Client: My target is a bacterial protein-L-isoaspartate O-methyltransferase: MKSRVDKLIDGFASKDVNDENVLGAIRKIPREKFVEQPLRELCYDDIPLPIGHGQTISSVYVVALMTQALSLDKEHKVLEVGTGSGYQAAVLAALSASVFTVERIRDLSSKARVVIESLNIRNITFIVGDGTIGFSEYAPYDRIIITACSPNVPMSLFNQLIEGGIMVMPVEKSGLQNISVIEKRNGGMHSKNIAPANFVKLIGKNGYETQKM
My starting design is a 65-residue minibinder: RKVYVYRRLRYKSGSTVHILLGEKDLTEDELEELKEEIEELDEEEDDDDEDIEDVDFEVVEDDDN

Here is the predicted structure of the unmutated complex.
Amino acid sequence: MKSRVDKLIDGFASKDVNDENVLGAIRKIPREKFVEQPLRELCYDDIPLPIGHGQTISSVYVVALMTQALSLDKEHKVLEVGTGSGYQAAVLAALSASVFTVERIRDLSSKARVVIESLNIRNITFIVGDGTIGFSEYAPYDRIIITACSPNVPMSLFNQLIEGGIMVMPVEKSGLQNISVIEKRNGGMHSKNIAPANFVKLIGKNGYETQKM
Amino acid sequence: RKVYVYRRLRYKSGSTVHILLGEKDLTEDELEELKEEIEELDEEEDDDDEDIEDVDFEVVEDDDN
């Protein structure tokens, strides 16, 4: 009998998500732990779900797509901007040596840490602060993922990417968002769009300004 | 020279959390003074969270972002 997650990811190959290591991590990491009641019944309906503070947990497909685009290796050091629920960070941690994850909203970071600790995941470091400045102490990173939309690739983050490294993020142009894959080659930025997107805004010094209530 | 100041929390679980307190643009002399000041403060700013094992402060230099 196939689990709910197995049934869901069986459909991903027709949508160009077929990396068996990524799919394995999706099977392994219990997404329901990252979603609060009453929304847990929806966690494998493959939709984004609210997690408080105007933020969302991305759909399983989007998590898998962006993770696959990173081309992760177990030896990789990964920076994530936008911890959110912690689900993406947990998936990254299953596929890499270490994950550094930045969240501007302290309450979300603390909740994510508690869930991740309960799963005995030990290779994630949490940063509470402005994700648009990265975390230079452990730079350079082999891979960078940003889970919030920006009008431009923040150069502060690109500068923390290793030569030959890959960065994946949603970029907004003319009111439309696309998930972009950005590679650093000879110090230069080489990018392509891989899918449309609808992420929350990246708030910070090198992103969008905080909106007033 | 731009630096970022963090409070670093080490949890009994083994987790490490870095909390950004602010940024400063300092001369070399001012940076050295700040580092000494930070070291003197570490032991007096414990959180009252029993899950926290250790608290200190970090100064992280921004060497060409």
Where does it sit?

Consultant: Its second strand pairs with the target's strand at F126 and V128, flanked by a helix bearing R113 and E117 and a loop around F135. Residues numbered above 100 are the target's; the rest are the binder's. All structures and outcomes here are predictions, so experiments might disagree.

Client: T16 makes a backbone hydrogen bond with F126. Is binding stronger or weaker with T16K?

Consultant: Neither; it is predicted to be about equal. K16 keeps that bond, which needs no particular side chain, though V17 loses contact with F126. T16 stays.

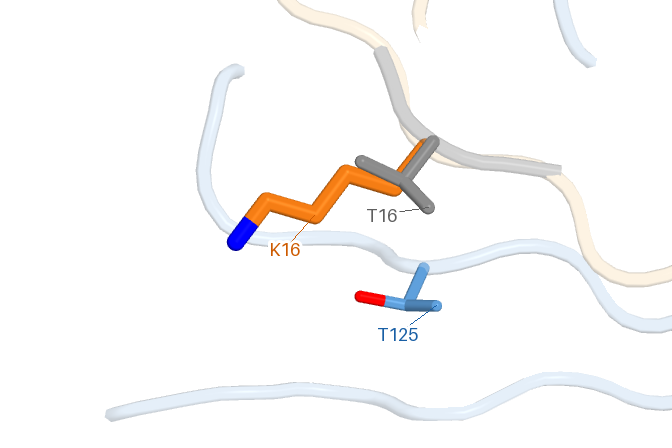
T16K near T125, with the old side chain gray, the new one orange and target residues blue. The close-ups each come from a single predicted structure, whose polar contacts are dashed; a bond that most other predictions lack is treated as absent in the text.

Client: Y11 packs against and hydrogen-bonds to R113, S15 touches R113 and bonds to E117, and N65 grazes S156 and N159. How would you characterise Y11F, S15V and N65S together?

Consultant: Neutral: predicted binding is unaltered, so none is adopted. Both hydrogen bonds go and S65 sits free, but F11 still meets R113, while V15 touches R113, E117 and F126. Nonpolar packing may compensate.

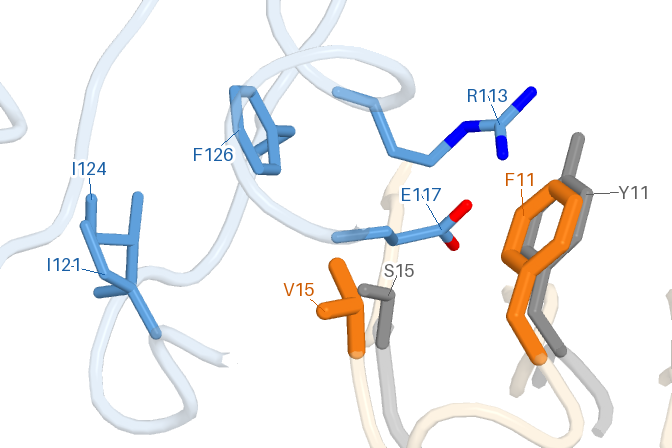
S15V and Y11F with R113, E117 and F126.

Client: I19 rests on V128, D47 has no lasting contact, and E61 brushes S136. Are I19T, D47E and E61Q likely to strengthen binding?

Consultant: No, they are predicted to weaken it. The binder sits differently, with none of the three in steady contact. Losing hydrophobic packing against V128 is a plausible cause, though I19T isn't isolated.

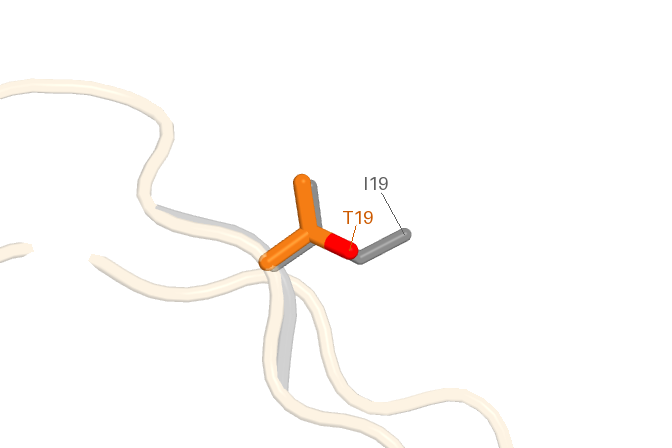
I19T, with the old binder laid onto the new pose.

Client: Y11N replaces the ring lying against R113. Would you keep this mutant or drop it?

Consultant: Drop it; predicted binding suffers badly, and the binder has no reliable placement. Asparagine is probably too short and polar to replace a ring against arginine.

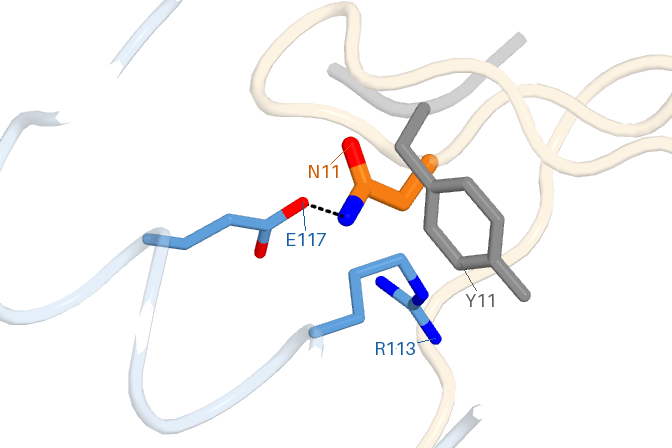
Y11N with R113 and E117.

Client: K2 and E58 sit near like charges, K205 and E137 respectively, while S13 hydrogen-bonds to E117 and, through backbone, R122. Gain, loss or no change from K2A, S13V and E58A?

Consultant: A large predicted loss, leaving the binding mode uncertain. Easing repulsion should help, so I suspect the missing serine hydroxyl, but these mutations can't be separated.

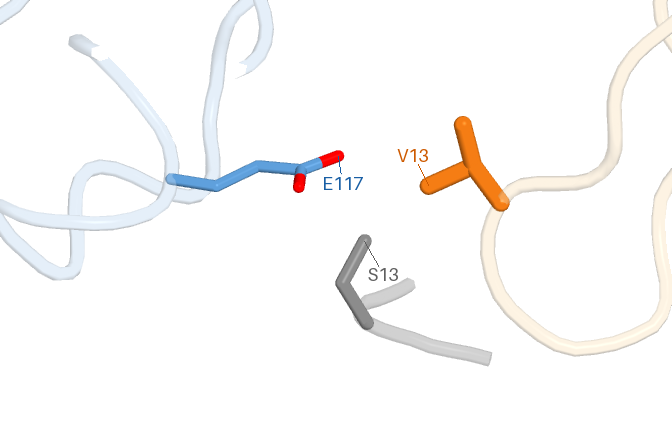
S13V near E117, laid onto the working design's pose.

Client: K2 is near K205, E23 forms a salt bridge with that lysine, and Y11 meets R113. Does combining K2R, Y11F and E23K hurt?

Consultant: Yes, it hurts predicted binding. F11 still contacts R113, but R2 and K23 both face K205 with positive charge. Since Y11F is tolerated in another combination, turning the salt bridge into repulsion is the likelier cause.

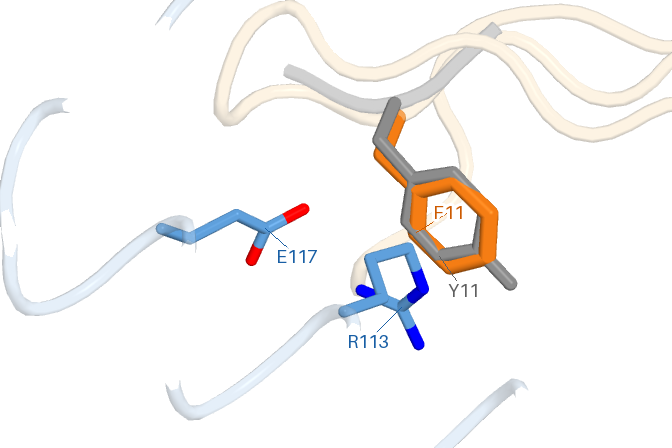
Y11F with R113 and E117.

Client: V17 lies against F126. Stronger or weaker with V17D?

Consultant: Much weaker in the prediction, with no convincing arrangement of the complex. Burying a carboxylate against phenylalanine probably strips away its water with little in return.

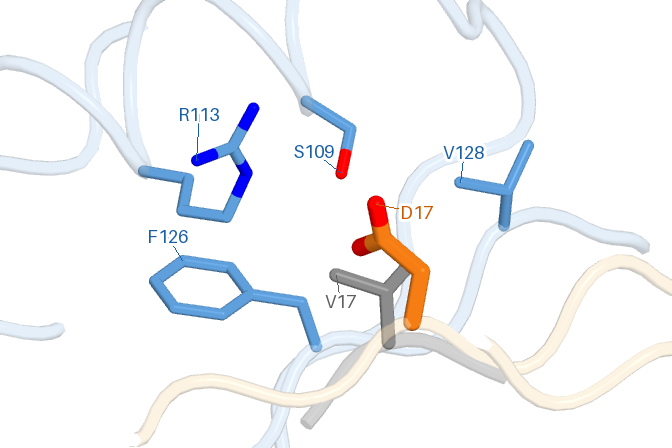
V17D laid onto the working design's pose, near R113, F126 and V128.

Client: Y6 leans on F135. How would you characterise Y6H?

Consultant: Very unfavourable: computed binding suffers, and the binder's position becomes uncertain. Histidine's smaller, more polar ring may cover F135 poorly.

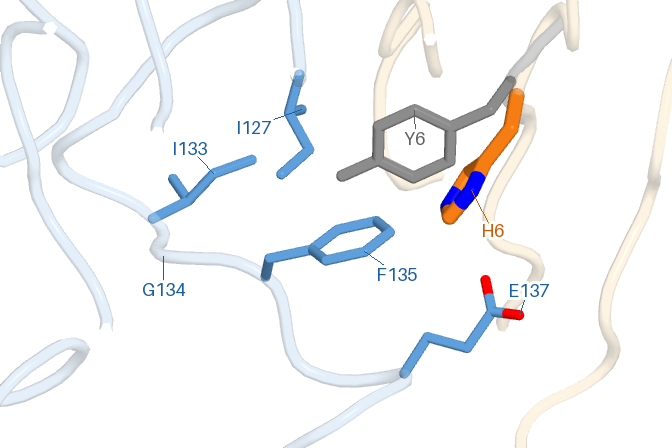
Y6H with I127, I133 and F135.

Client: Besides Y6 on F135 and E23 opposite K205, L20 pairs with V128's backbone and touches G129. Are Y6I, L20D and E23P likely to strengthen binding?

Consultant: No, they are expected to weaken it greatly, and no dependable pose emerges. Removing a ring, adding charge at the paired strand and introducing proline, which lacks a backbone NH, could each contribute.

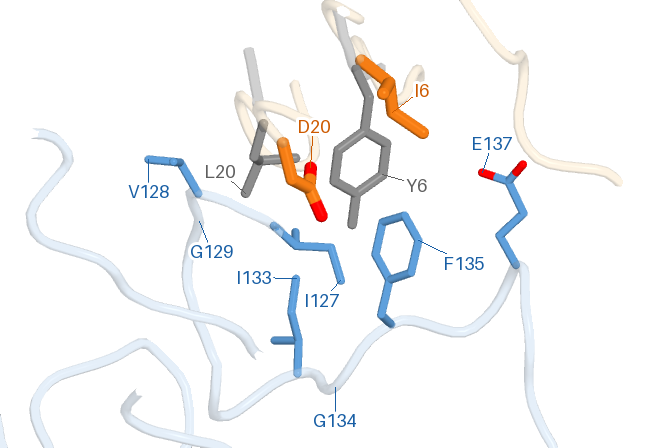
L20D and Y6I with V128, G129 and F135.

Client: Y11K swaps the tyrosine on R113 for lysine. Keep or drop?

Consultant: Drop it; modelled binding falls sharply, with no trustworthy placement. Lysine removes the aromatic face and probably repels R113.

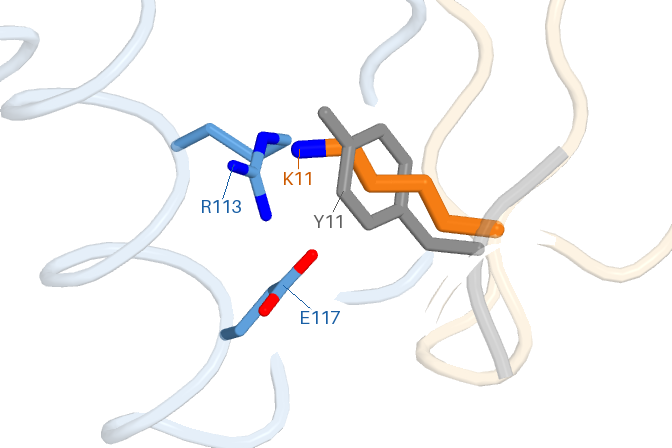
Y11K laid onto the working design's pose, near R113 and E117.

Client: D63, in the binder's tail, has no stable partner on the target. Gain, loss or no change from D63Y?

Consultant: A predicted gain, so Y63 joins the working design. It settles against S136, A139, N159 and Q160. The large ring apparently extends the interface over surface that aspartate leaves unused.

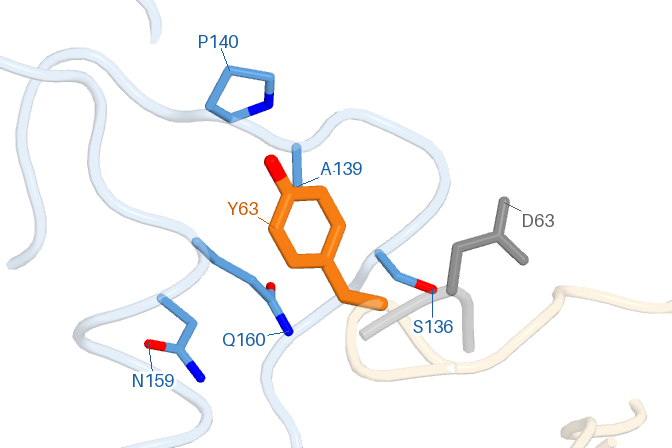
D63Y with S136, A139, N159 and Q160.

Client: I19 contacts V128. Does I19V hurt?

Consultant: No, predicted binding is essentially unchanged. V19 still reaches V128, and both side chains are hydrophobic and beta-branched, which suits a strand. Isoleucine's extra carbon seems dispensable, but the working design stays as it is.

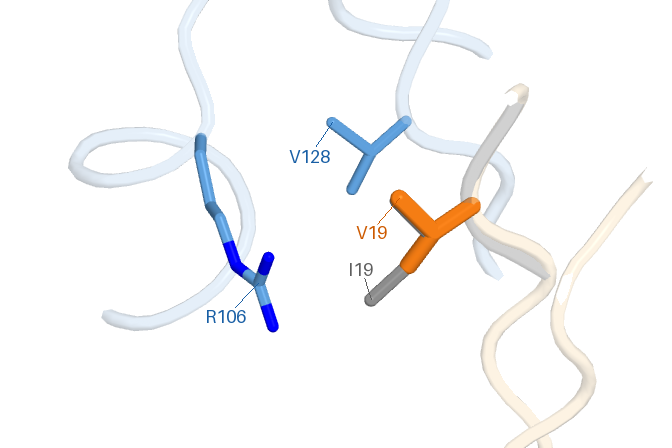
I19V with R106 and V128.

Client: S13 hydrogen-bonds to E117 and R122. Stronger or weaker with S13D?

Consultant: Far weaker, as modelled, and the pose is unresolved. Aspartate likely repels E117 and, like valine, lacks serine's hydroxyl to donate a hydrogen bond.

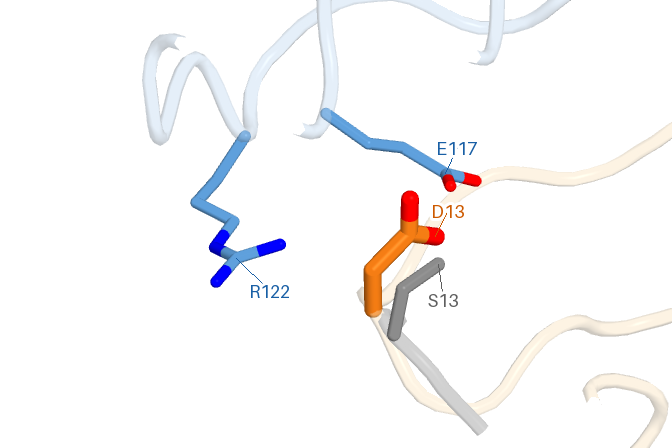
S13D laid onto the working design's pose, near E117 and R122.

Client: Y11G removes the side chain resting on R113 altogether. How would you characterise that?

Consultant: Unfavourable: predicted binding suffers. G11 only skims R113 and E117, and S13 loses its bond to E117, although S15 now touches F126 and T16 touches T125. The ring again seems important; the contacts don't explain why glycine costs less than asparagine.

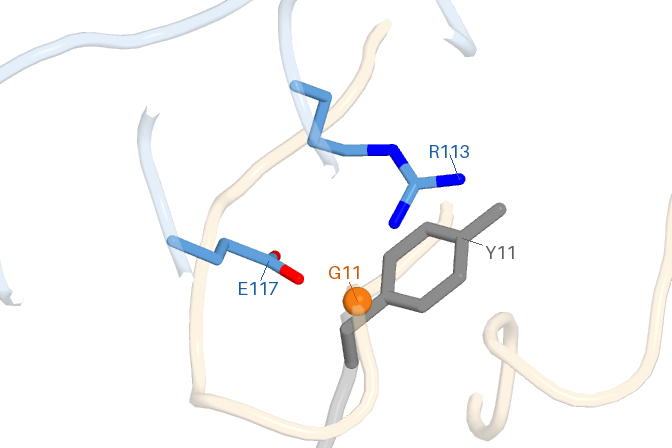
Y11G with R113 and E117.

Client: H18 pairs with the backbone of F126 and V128 and packs against I127 and F135. I19 touches V128, and E58 lies near E137. Are H18W, I19V and E58Q likely to strengthen binding?

Consultant: Yes, the prediction improves, and all three enter the working design. W18 keeps histidine's contacts and adds E137, V19 stays on V128, and Q58 has no steady contact. With I19V neutral alone, the broader ring, relief of repulsion with E137, or both probably account for it.

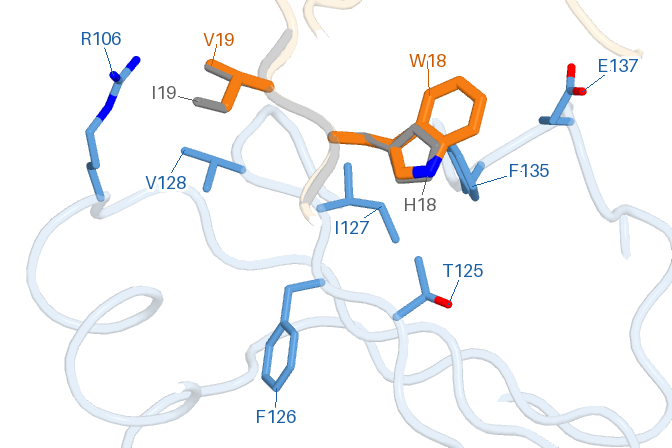
H18W and I19V with I127, V128, F135 and E137.

Client: W18 now covers I127, F135 and E137, V19 meets V128, and Y63 occupies the patch around N159. Keep or drop a mutant with W18F, V19I and Y63D?

Consultant: Drop it; predicted binding suffers greatly. F18 trades E137 for T125 and Y138, I19 holds V128, and Y6 gains I127. However, D63 merely grazes S136, and D64 stops packing against N159. Undoing D63Y likely explains part of the loss, and the smaller ring at 18 may add to it.

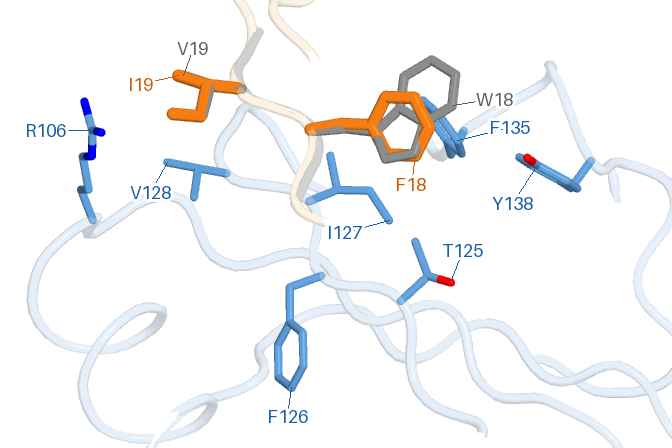
W18F and V19I with T125, I127, V128, F135 and Y138.

Client: W18L alone replaces the ring over I127, F135 and E137. Gain, loss or no change?

Consultant: A predicted loss. L18 retains the backbone pairing, I127 and F135, but not E137. Q58 now bonds to E137 and V60 reaches F135, while D64's packing with N159 goes. This suggests tryptophan's broad surface contributes in its own right.

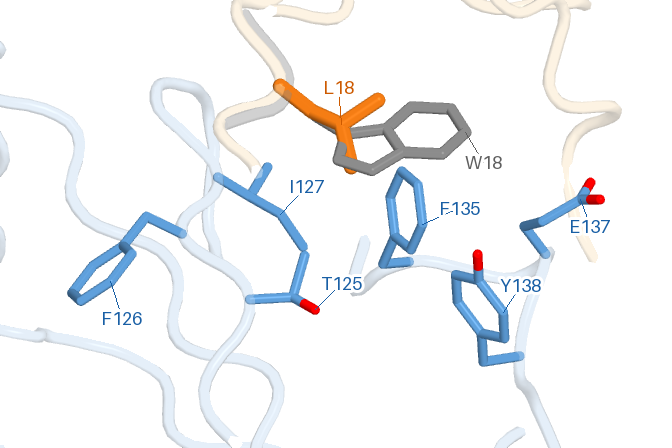
W18L with I127, F135 and E137.

Client: Which design comes out best?

Consultant: The one carrying H18W, I19V, E58Q and D63Y, with a confidently modelled interface and far better predicted binding than the start: RKVYVYRRLRYKSGSTVWVLLGEKDLTEDELEELKEEIEELDEEEDDDDEDIEDVDFQVVEDYDN

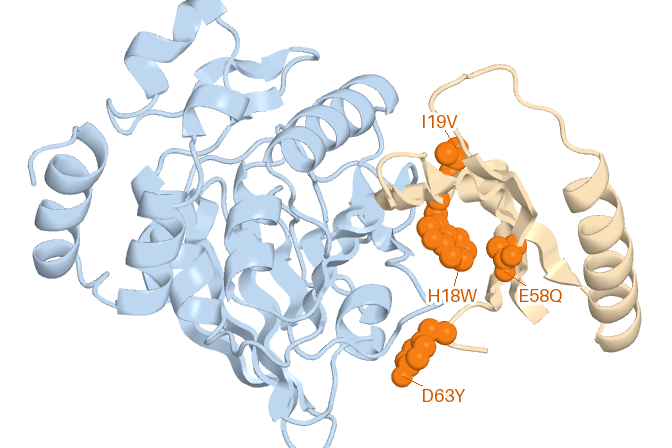
The final complex, with the target pale blue, the binder pale orange and mutated side chains as orange spheres.

Client: So what does this target want from a binder?

Consultant: The predictions favour a strand that pairs with F126 and V128 through binder positions 16, 18 and 20. Along it, they prefer hydrophobic residues at 17 and 19, and tryptophan at 18, which joins Y6 on F135. Against the helix, they favour an aromatic ring at 11 for R113 and serine at 13 for E117. At the edges, they favour an acid at 23 opposite K205 and tyrosine at 63 near N159 and Q160.

They argue against replacing the ring at 11 with a small or polar side chain, shrinking the rings at 6 or 18, putting charge against F126, or placing new like charges beside R113, E117 or K205. The preferences at 23 and 58 are less certain, because those positions change only alongside others.